# A Tryptophan-Centred Site on a Flavin Reductase Like Domain

The most distinctive feature of this site is a loop tryptophan, a broad aromatic surface bordered by strand residues and by a helix rich in charge. The target is a flavin reductase like domain-containing protein, and the binder is a 73-residue minibinder. No binding has been measured here: the structures and the effects alike are calculated by a predictive model.

Target sequence: MSDFKEILAEEIKNNPFGLIGKDWTLITAENEGKVNTMTASWGGLGVMWGKDVAFVVIRPQRYTKEFIDNTDKFSLTFFDEDFRKELSYCGKVSGREEDKISQIGFNIEHLNDTPYFKESKMAIICKKMYSQKLEPQCFIAEGIDGRWYPQKDYHTLYIAEITNVLVKED

Starting binder sequence: QKKLTSFEKFVAALNKFLERLADDIEENGEISKEAIFAYAKKYFPDGEFGDISAESQYDAFYKRAKELLKERQ

Here is the predicted structure of the unmutated complex.
Amino acid sequence: MSDFKEILAEEIKNNPFGLIGKDWTLITAENEGKVNTMTASWGGLGVMWGKDVAFVVIRPQRYTKEFIDNTDKFSLTFFDEDFRKELSYCGKVSGREEDKISQIGFNIEHLNDTPYFKESKMAIICKKMYSQKLEPQCFIAEGIDGRWYPQKDYHTLYIAEITNVLVKED
Amino acid sequence: QKKLTSFEKFVAALNKFLERLADDIEENGEISKEAIFAYAKKYFPDGEFGDISAESQYDAFYKRAKELLKERQ
């Protein structure tokens, strides 16, 4: 039996600013039987097109972008602070050069063909609805382009339906 | 003759950085965000932490260094 129970997205009690911006997340996708992950502290949870959605942004050079662009599903996993070193490592090292999931010893499970980590306290299962690369002419506030994109490596925004939310049972 | 894994090498470097940061806080009382970022660049010169904001990293490093100082007592 799974260590997780399923809840509705509207039952998520966590403040998204703390959950994502402070606690971070692992973005995980599978392509052709290979699973890759990366750490992120940018994103959001919301409602759009009549659905509960996640907002995810990925720079063009991230190995994980190749996975997400070639699949319709991915997960966002969240962890308690005991796993902070693992998240720091996954944010530093590219899956192009190392099998970082094997390195940190995380166990992959699947729901609806979507990989997520057994070690997480919460897993959000996502199905892509929309993607758009940020366009420099669309910045309204001054200084964003220069500060965050000096190499012109604009993020792609993904908007994805939240299809399942798994929370680890206590 | 076991070699350290890539993850173990990363953890060792991170711990060394945190110990140095704790030493500077103990000696000088406080340390600025800019100084913490400069230390991070020194110990992790390739050092992007994915799409992790510098502010989130600064807070994590400072908090962990303060915990190390408490453990020394």
């Amino acid at each position: 039996m799974s260590d997780f129970k399923e809840i509705l997205a509207e039952e998520i009690k966590n403040n998204p600013f703390g959950l994502i911006g402070k606690d971070w997340t692992l973005i995980t996708a599978e392509n052709e039987g290979k699973v890759n992950t990366m750490t992120a502290s940018w994103g959001g949870l919301g409602v759009m097109w009549g659905k509960d959605v996640a907002f995810v942004v990925i720079r063009p050079q991230r190995y994980t972008k190749e996975f997400i662009d070639n699949t319709d599903k991915f997960s966002l996993t969240f962890f308690d602070e005991d796993f902070r070193k693992e998240l720091s490592y996954c944010g530093k090292v590219s899956g192009r050069e190392e099998d970082k999931i094997s390195q940190i010893g995380f166990n992959i499970e699947h729901l609806n063909d979507t990989p997520y980590f057994k070690e997480s306290k919460m897993a959000i299962i996502c199905k892509k609805m929309y993607s758009q690369k940020l366009e420099p002419q669309c910045f309204i506030a001054e200084g964003i382009d220069g500060r965050w994109y000096p190499q012109k490596d604009y993020h792609t925004l993904y908007i994805a339906e939240i299809t399942n939310v798994l929370v680890k049972e206590d | 003759q076991k070699k350290l894994t890539s993850f173990e090498k990363f953890v060792a470097a991170l711990n060394k950085f945190l110990e140095r940061l704790a030493d500077d806080i103990e000696e000088n009382g406080e340390i600025s965000k800019e100084a913490i970022f400069a230390y991070a660049k020194k110990y992790f010169p390739d050092g992007e932490f994915g799409d992790i904001s510098a502010e989130s990293q600064y807070d994590a490093f400072y908090k962990r260094a303060k915990e190390l100082l408490k453990e020394r007592q």

The tryptophan is target Trp24. In the starting design, binder Ile52, Ser56 and Gln57 all meet it, from a loop and the third helix. The binder's first helix lies along target residues Lys85 to Lys92, with Phe7 and Phe10 facing Tyr89. Binder Asp51 pairs with target Arg59 and Arg62. This design is the first incumbent, and each variant below is compared with the incumbent of its moment.

## The third helix over Trp24

The first variant combines glutamine 57 to leucine, arginine 64 to glutamate and glutamate 67 to lysine, all on the binder's third helix. Gln57 lies against target Trp24; the other two make no lasting contact. The variant is predicted to bind better and becomes the incumbent. Leu57 still covers Trp24, and Lys67 forms a salt bridge with target Glu81. Opposite charges probably suit that edge, though the three substitutions cannot be separated.

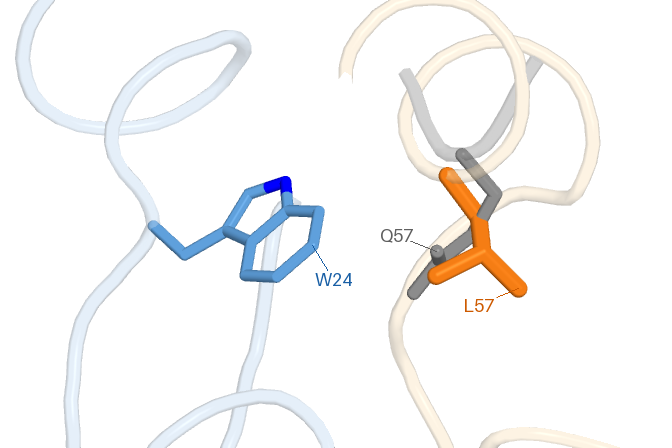
Glutamine 57 to leucine beside target Trp24, with the old side chain gray, the new one orange and the target residue blue. Each close-up shows one of several predicted models, with close polar atoms joined by dashes; the description keeps to bonds found in a majority of the models.

The next variant is alanine 60 to serine, on the same helix, where Ala60 touches target Trp24 and Arg84. Alone, this substitution is expected to enhance affinity, and it is carried forward. Ser60 keeps its contact with Trp24 and adds a hydrogen bond to Arg84. A small polar side chain likely serves both neighbours.

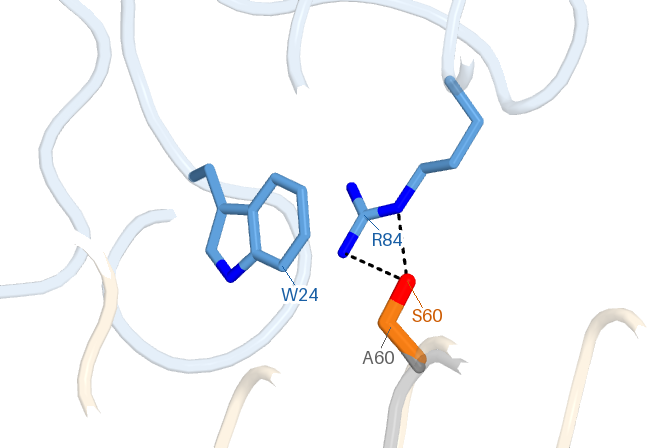
Alanine 60 to serine, with target Trp24 and Arg84.

## The first helix and the binder's outer faces

Phenylalanine 10 to isoleucine changes the middle of the first helix, where Phe10 rests against target Ser88, Tyr89 and Lys92. The model expects a large loss of affinity, so the incumbent stands. Ile10 still meets Tyr89 and Lys92 but no longer Ser88. The loss of an aromatic ring beside Tyr89 is a plausible reason.

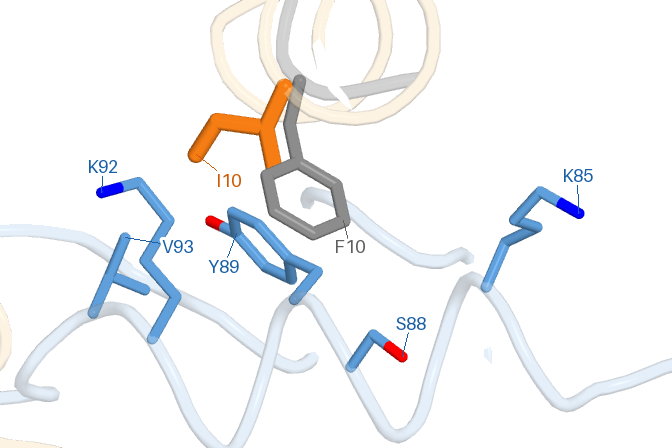
Phenylalanine 10 to isoleucine, with target Lys85, Ser88, Tyr89, Lys92 and Val93.

Another variant joins glutamate 19 to asparagine on the first helix, lysine 33 to leucine and phenylalanine 37 to glutamate on the second, and lysine 67 to glutamate on the third. Only Lys67 has a steady partner, target Glu81. The set is predicted to be harmless, with affinity about unchanged, and it is not adopted. Glu67 loses the salt bridge, as expected when two negative charges face each other. That contact therefore appears dispensable, unless another substitution in the set compensates.

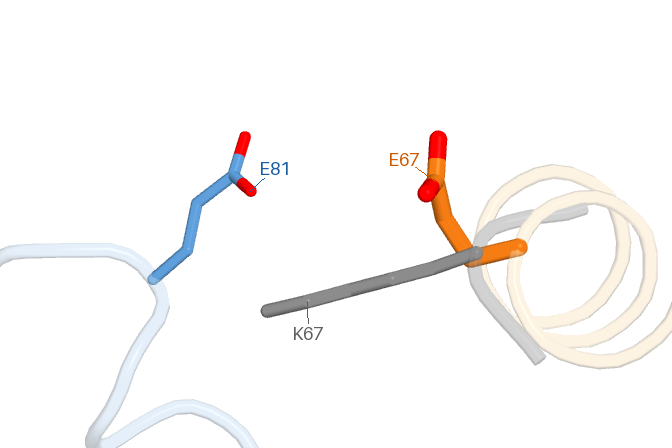
Lysine 67 to glutamate, with target Glu81.

## The loop and the start of the third helix

Three loop substitutions, phenylalanine 44 to tryptophan, glutamate 48 to alanine and aspartate 51 to valine, come together with leucine 57 to valine on the third helix. Phe44 lies against target Lys92, which Glu48 only grazes. Asp51 touches target Met38 and Ala40, shares a backbone hydrogen bond with Ser41 and forms a salt bridge with Arg62. Leu57 covers Trp24.

By the model, this variant is less likely to bind, and the incumbent remains. Val51 keeps contact with Met38 and Arg62 but loses both the salt bridge and the Ser41 hydrogen bond; Trp44 loses Lys92, while Val57 still meets Trp24. An uncharged side chain facing Arg62 may contribute, but the set does not isolate it.

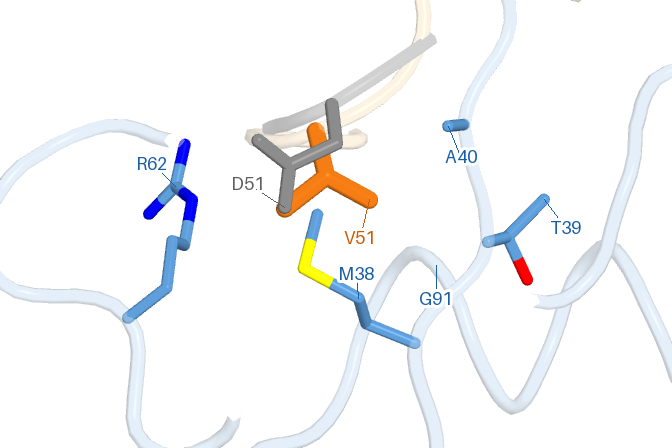
Aspartate 51 to valine, with target Met38, Thr39, Ala40, Arg62 and Gly91.

The following variant places three substitutions on the third helix: glutamate 55 to aspartate, serine 56 to asparagine and glutamate 64 to glycine. Glu55 forms a salt bridge with target Arg147. Ser56 hydrogen-bonds to the backbone of target Gly21 and to Trp24, and Glu64 brushes Arg84. Affinity is expected to fall, and the incumbent is kept. Asp55 no longer reaches Arg147, perhaps because its side chain is shorter. Asn56 keeps the Gly21 bond but loses Trp24, and Gly64 has no side chain to offer Arg84.

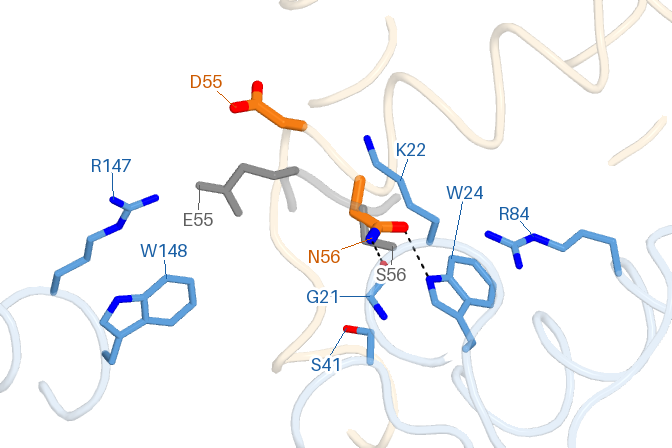
Serine 56 to asparagine and glutamate 55 to aspartate, with target Gly21, Lys22, Trp24, Ser41, Arg84, Arg147 and Trp148.

## The second helix and the loop beside Lys92

Isoleucine 36 to methionine lies on the second helix, away from the target. This single substitution is predicted to be helpful, and the variant becomes the incumbent. Met36 touches nothing on the target either. Elsewhere, the backbones of binder Pro45 and Glu48 now hydrogen-bond to target Lys92, and Asp46 forms a salt bridge with it. How a buried or distant change would produce these contacts is not shown.

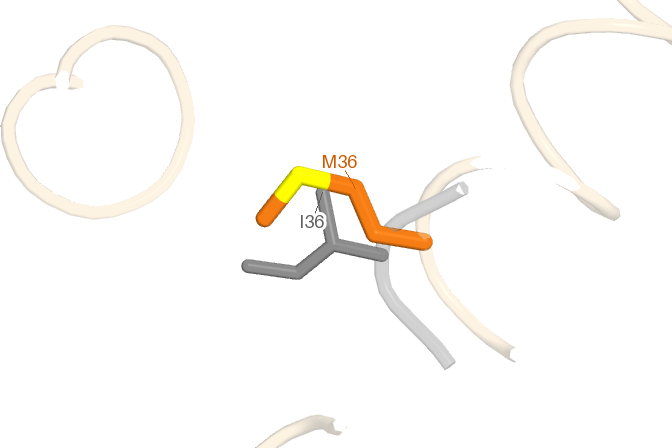
Isoleucine 36 to methionine, with no target residue close enough to be drawn.

The next variant changes phenylalanine 44 to aspartate, phenylalanine 49 to aspartate and glycine 50 to tyrosine in the loop, plus serine 56 to isoleucine on the third helix. Phe44 grazes target Lys92, and Phe49 lies against Ser88 and Lys92. Gly50 shares a backbone hydrogen bond with Gly91, while Ser56 bonds to Gly21 and Trp24.

The model predicts far worse binding, leaving the incumbent in place. The binder settles in a shifted position. Asp49 makes only slight contacts, Tyr50 touches Trp24 and Gly91 without the backbone bond, and Ile56 loses both hydrogen bonds. Isoleucine cannot replace serine's polar group, but the separate costs remain unknown.

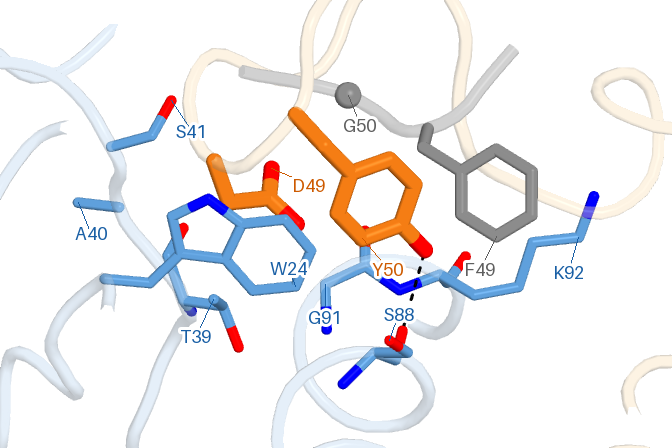
Phenylalanine 49 to aspartate and glycine 50 to tyrosine, the old binder laid onto the new pose, with target Trp24, Thr39, Ala40, Ser41, Ser88, Gly91 and Lys92.

Valine 11 to leucine on the first helix, aspartate 46 to tyrosine in the loop and glutamate 55 to valine on the third helix form another set. Val11 rests against target Lys85, Asp46 forms a salt bridge with Lys92, and Glu55 has no steady partner in this incumbent. The combination is expected to reduce affinity greatly and is set aside. Leu11 still meets Lys85. Tyr46 keeps only a backbone hydrogen bond to Lys92, since its side chain carries no charge to pair with the lysine. Whether that matters most cannot be told.

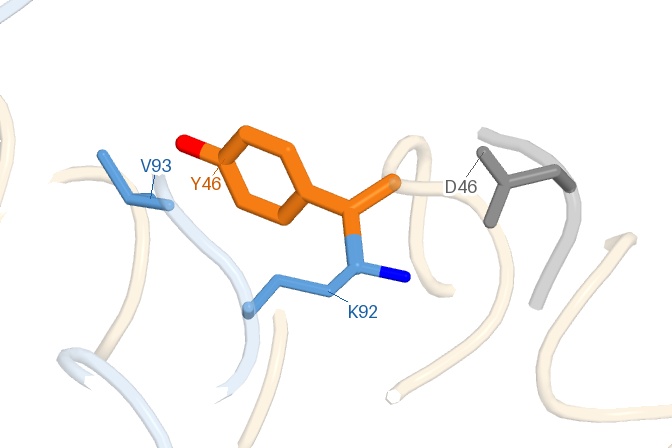
Aspartate 46 to tyrosine, the old binder laid onto the new pose, with target Lys92 and Val93.

A further variant brings asparagine 15 to aspartate on the first helix, phenylalanine 37 to glutamine on the second and glutamate 48 to asparagine in the loop. Asn15 hydrogen-bonds to target Lys85, Phe37 touches nothing on the target, and the backbone of Glu48 bonds to Lys92. This variant is more likely to bind, by the model, and replaces the incumbent. Asp15 forms a salt bridge with Lys85, a natural match of charges, while Asn48 retains its backbone bond. The gain belongs to the set, not to any one member.

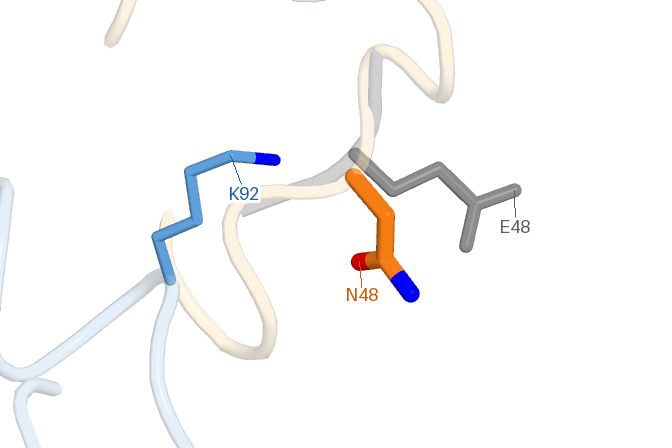
Glutamate 48 to asparagine, with target Lys92.

## The junction of loop and third helix

Here lysine 41 to leucine and lysine 42 to glutamate, on the second helix, accompany alanine 54 to proline and serine 56 to threonine at the start of the third. Only Ser56 has steady target contacts, its hydrogen bonds to the Gly21 backbone and Trp24. The set is predicted to bind better and is carried forward.

Pro54 now lies against target Trp148, as does neighbouring Ser53. Thr56 keeps both hydrogen bonds and also rests against Trp24, plausibly through its extra methyl group. Leu57 loses its steady contact with Trp24, so the gain does not depend on keeping it.

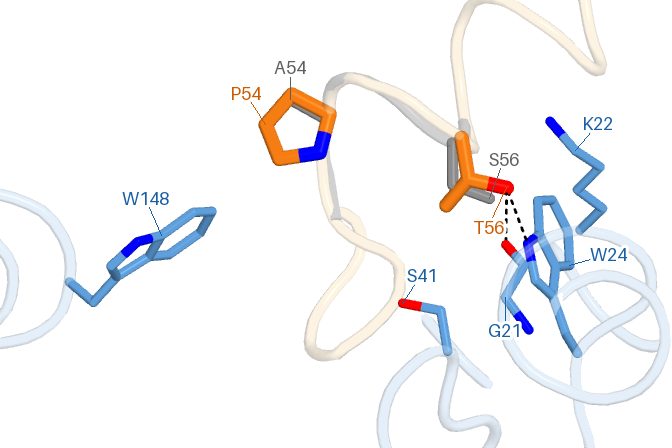
Serine 56 to threonine and alanine 54 to proline, with target Gly21, Lys22, Trp24, Ser41 and Trp148.

Aspartate 46 to proline tests the loop position alone; Asp46 forms a salt bridge with target Lys92. Predicted affinity is about the same, and the incumbent is retained. Pro46 only skims Lys92, having no charge to offer it. Binder Pro45 gains a backbone hydrogen bond to that lysine, which may offset part of the loss.

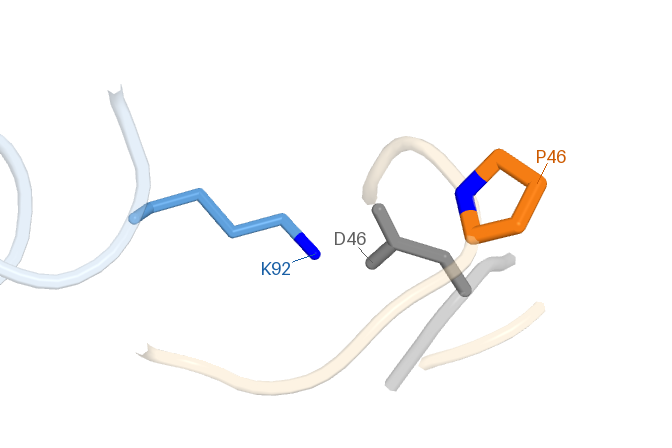
Aspartate 46 to proline, with target Lys92.

## The first helix beside Tyr89 and Glu98

Serine 6 to arginine on the first helix joins glutamate 55 to tyrosine and glutamate 64 to tryptophan on the third. Ser6 hydrogen-bonds to target Tyr89 and Glu98, and its backbone bonds to Gln103. Glu55 pairs with Arg147, and Glu64 lies against Arg84. The variant is predicted to bind worse, so the incumbent persists.

Arg6 gains a salt bridge with Glu98 but gives up Tyr89. Trp64 covers Arg84 and Lys85, while Tyr55 loses Arg147, perhaps for want of a negative charge. These mixed changes do not identify the harmful substitution.

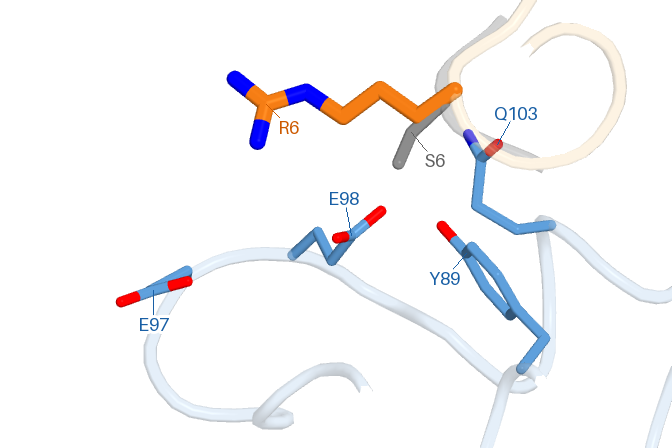
Serine 6 to arginine, with target Tyr89, Glu97, Glu98 and Gln103.

Phenylalanine 10 to histidine returns to the residue facing target Ser88, Tyr89 and Lys92. Alone, it is predicted to be harmless, with little change in affinity, and is not adopted. His10 loses Lys92 but touches Ser88 and Tyr89, with hydrogen bonds to Ser88 and to the backbone of Tyr89. Histidine is also aromatic, which may explain why it is tolerated better than isoleucine.

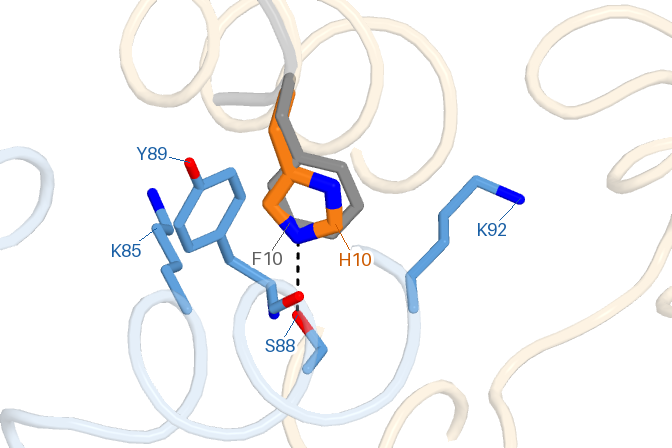
Phenylalanine 10 to histidine, with target Lys85, Ser88, Tyr89 and Lys92.

## The loop between Trp24 and Arg62

Isoleucine 52 to arginine changes a loop residue that rests against target Trp24 and Thr39. The model expects a severe drop in affinity, and the incumbent stays. Arg52 touches more of the target, including Ser41, Ser88 and Gly91, and hydrogen-bonds to Ser88. A long, charged side chain probably suits this place less well than a compact hydrophobic one; more contacts do not mean better predicted binding.

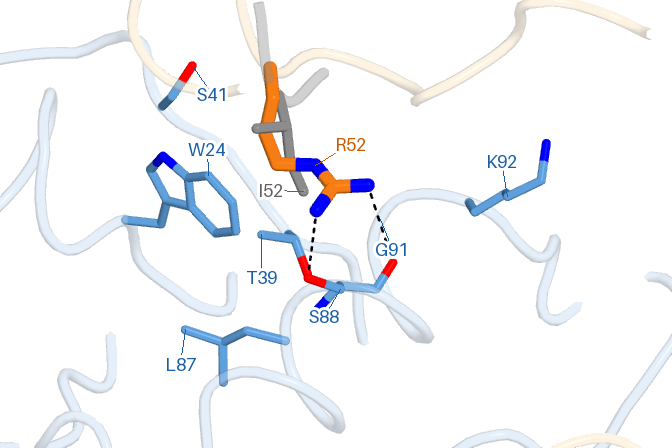
Isoleucine 52 to arginine, with target Trp24, Thr39, Ser41, Leu87, Ser88, Gly91 and Lys92.

Another set contains threonine 5 to serine, valine 11 to methionine, asparagine 48 to phenylalanine and isoleucine 52 to leucine. Thr5 grazes target Gln103, Val11 meets Lys85, the Asn48 backbone bonds to Lys92, and Ile52 lies against Trp24 and Thr39. Predicted binding is much worse, and the set is not carried forward.

Leu52 keeps Trp24 and Thr39 and adds Ser41, while Met11 still meets Lys85. Phe48 loses the Lys92 bond, and backbone bonds from Ser6 to Gln103 and between Gly50 and Gly91 disappear. Phenylalanine's bulk may disturb the loop, but the cause is not isolated.

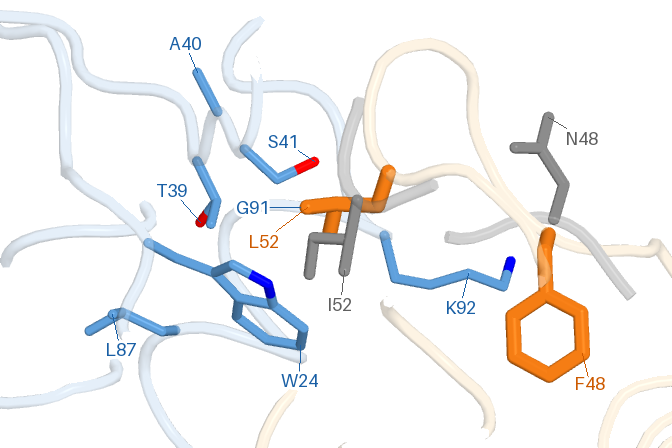
Isoleucine 52 to leucine and asparagine 48 to phenylalanine, with target Trp24, Thr39, Ala40, Ser41, Leu87, Gly91 and Lys92.

The next set is asparagine 28 to aspartate on the first helix, asparagine 48 to aspartate and aspartate 51 to glutamate in the loop, and threonine 56 to serine on the third helix. Asn28 is free of the target, and Asn48 uses its backbone to bond Lys92. Asp51 pairs with Arg59 and Arg62 and bonds to Ser41; Thr56 bonds to Gly21 and Trp24.

Affinity is expected to be essentially unchanged, and the incumbent is kept. Glu51 retains the Arg62 salt bridge and gains a hydrogen bond to His155, while Asp48 adds a second salt bridge to Arg62. Ser56 keeps both hydrogen bonds. Preserved negative charge near Arg62 probably helps the set remain tolerable.

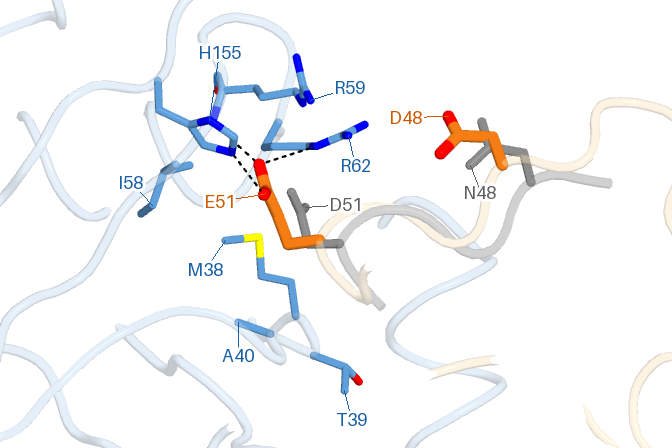
Aspartate 51 to glutamate and asparagine 48 to aspartate, with target Met38, Thr39, Ala40, Ile58, Arg59, Arg62 and His155.

## The complete interface

The best design is the incumbent that carries Pro54 and Thr56, together with the substitutions adopted before them. It is predicted to bind far better than the starting design, and the model is confident in its interface.

Final binder sequence: QKKLTSFEKFVAALDKFLERLADDIEENGEISKEAMQAYALEYFPDGNFGDISPETLYDSFYKEAKKLLKERQ

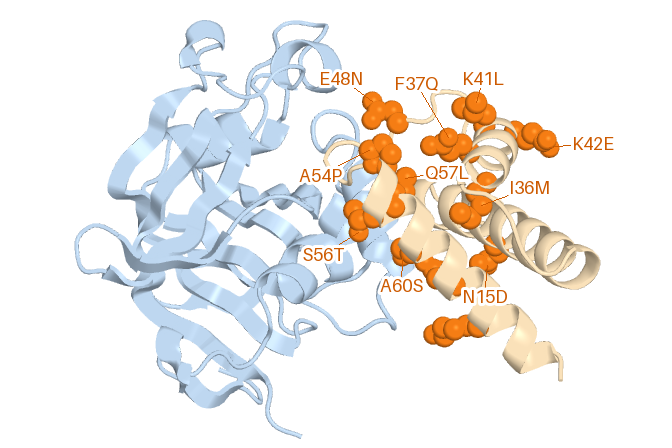
The whole final complex, target pale blue and binder pale orange, with side chains that differ from the start shown as orange spheres.

## What this target wants from a binder

Around target Trp24, the predictions favor a compact hydrophobic residue at binder position 52; arginine there is strongly disfavored, while leucine was tried only within a poor set. At position 56, they favor a small hydroxyl side chain, serine or threonine, that bonds to Gly21 and Trp24. Asparagine and isoleucine appear only in weaker sets, so caution is advised. Serine at position 60 is favored on its own evidence.

Against Tyr89, position 10 favors an aromatic side chain: phenylalanine or histidine rather than isoleucine. Acidic residues suit the target's basic patches, with Asp15 near Lys85, Asp51 or Glu51 near Arg62, and Glu55 near Arg147, although none of these is tested alone. Not every salt bridge is needed: proline at position 46 costs little, and losing the Lys67 pairing is tolerated within its set.

The loop from position 44 to 51 seems to value its backbone bonds to Lys92, Gly91 and Ser41. The predictions favor keeping Phe44, Phe49 and Gly50, and avoiding bulky or charge-removing changes there unless each is tested singly. Pro54 beside Trp148 is promising but shares its credit. Met36 is a reminder that a residue without target contacts can still matter, for reasons the contacts leave open.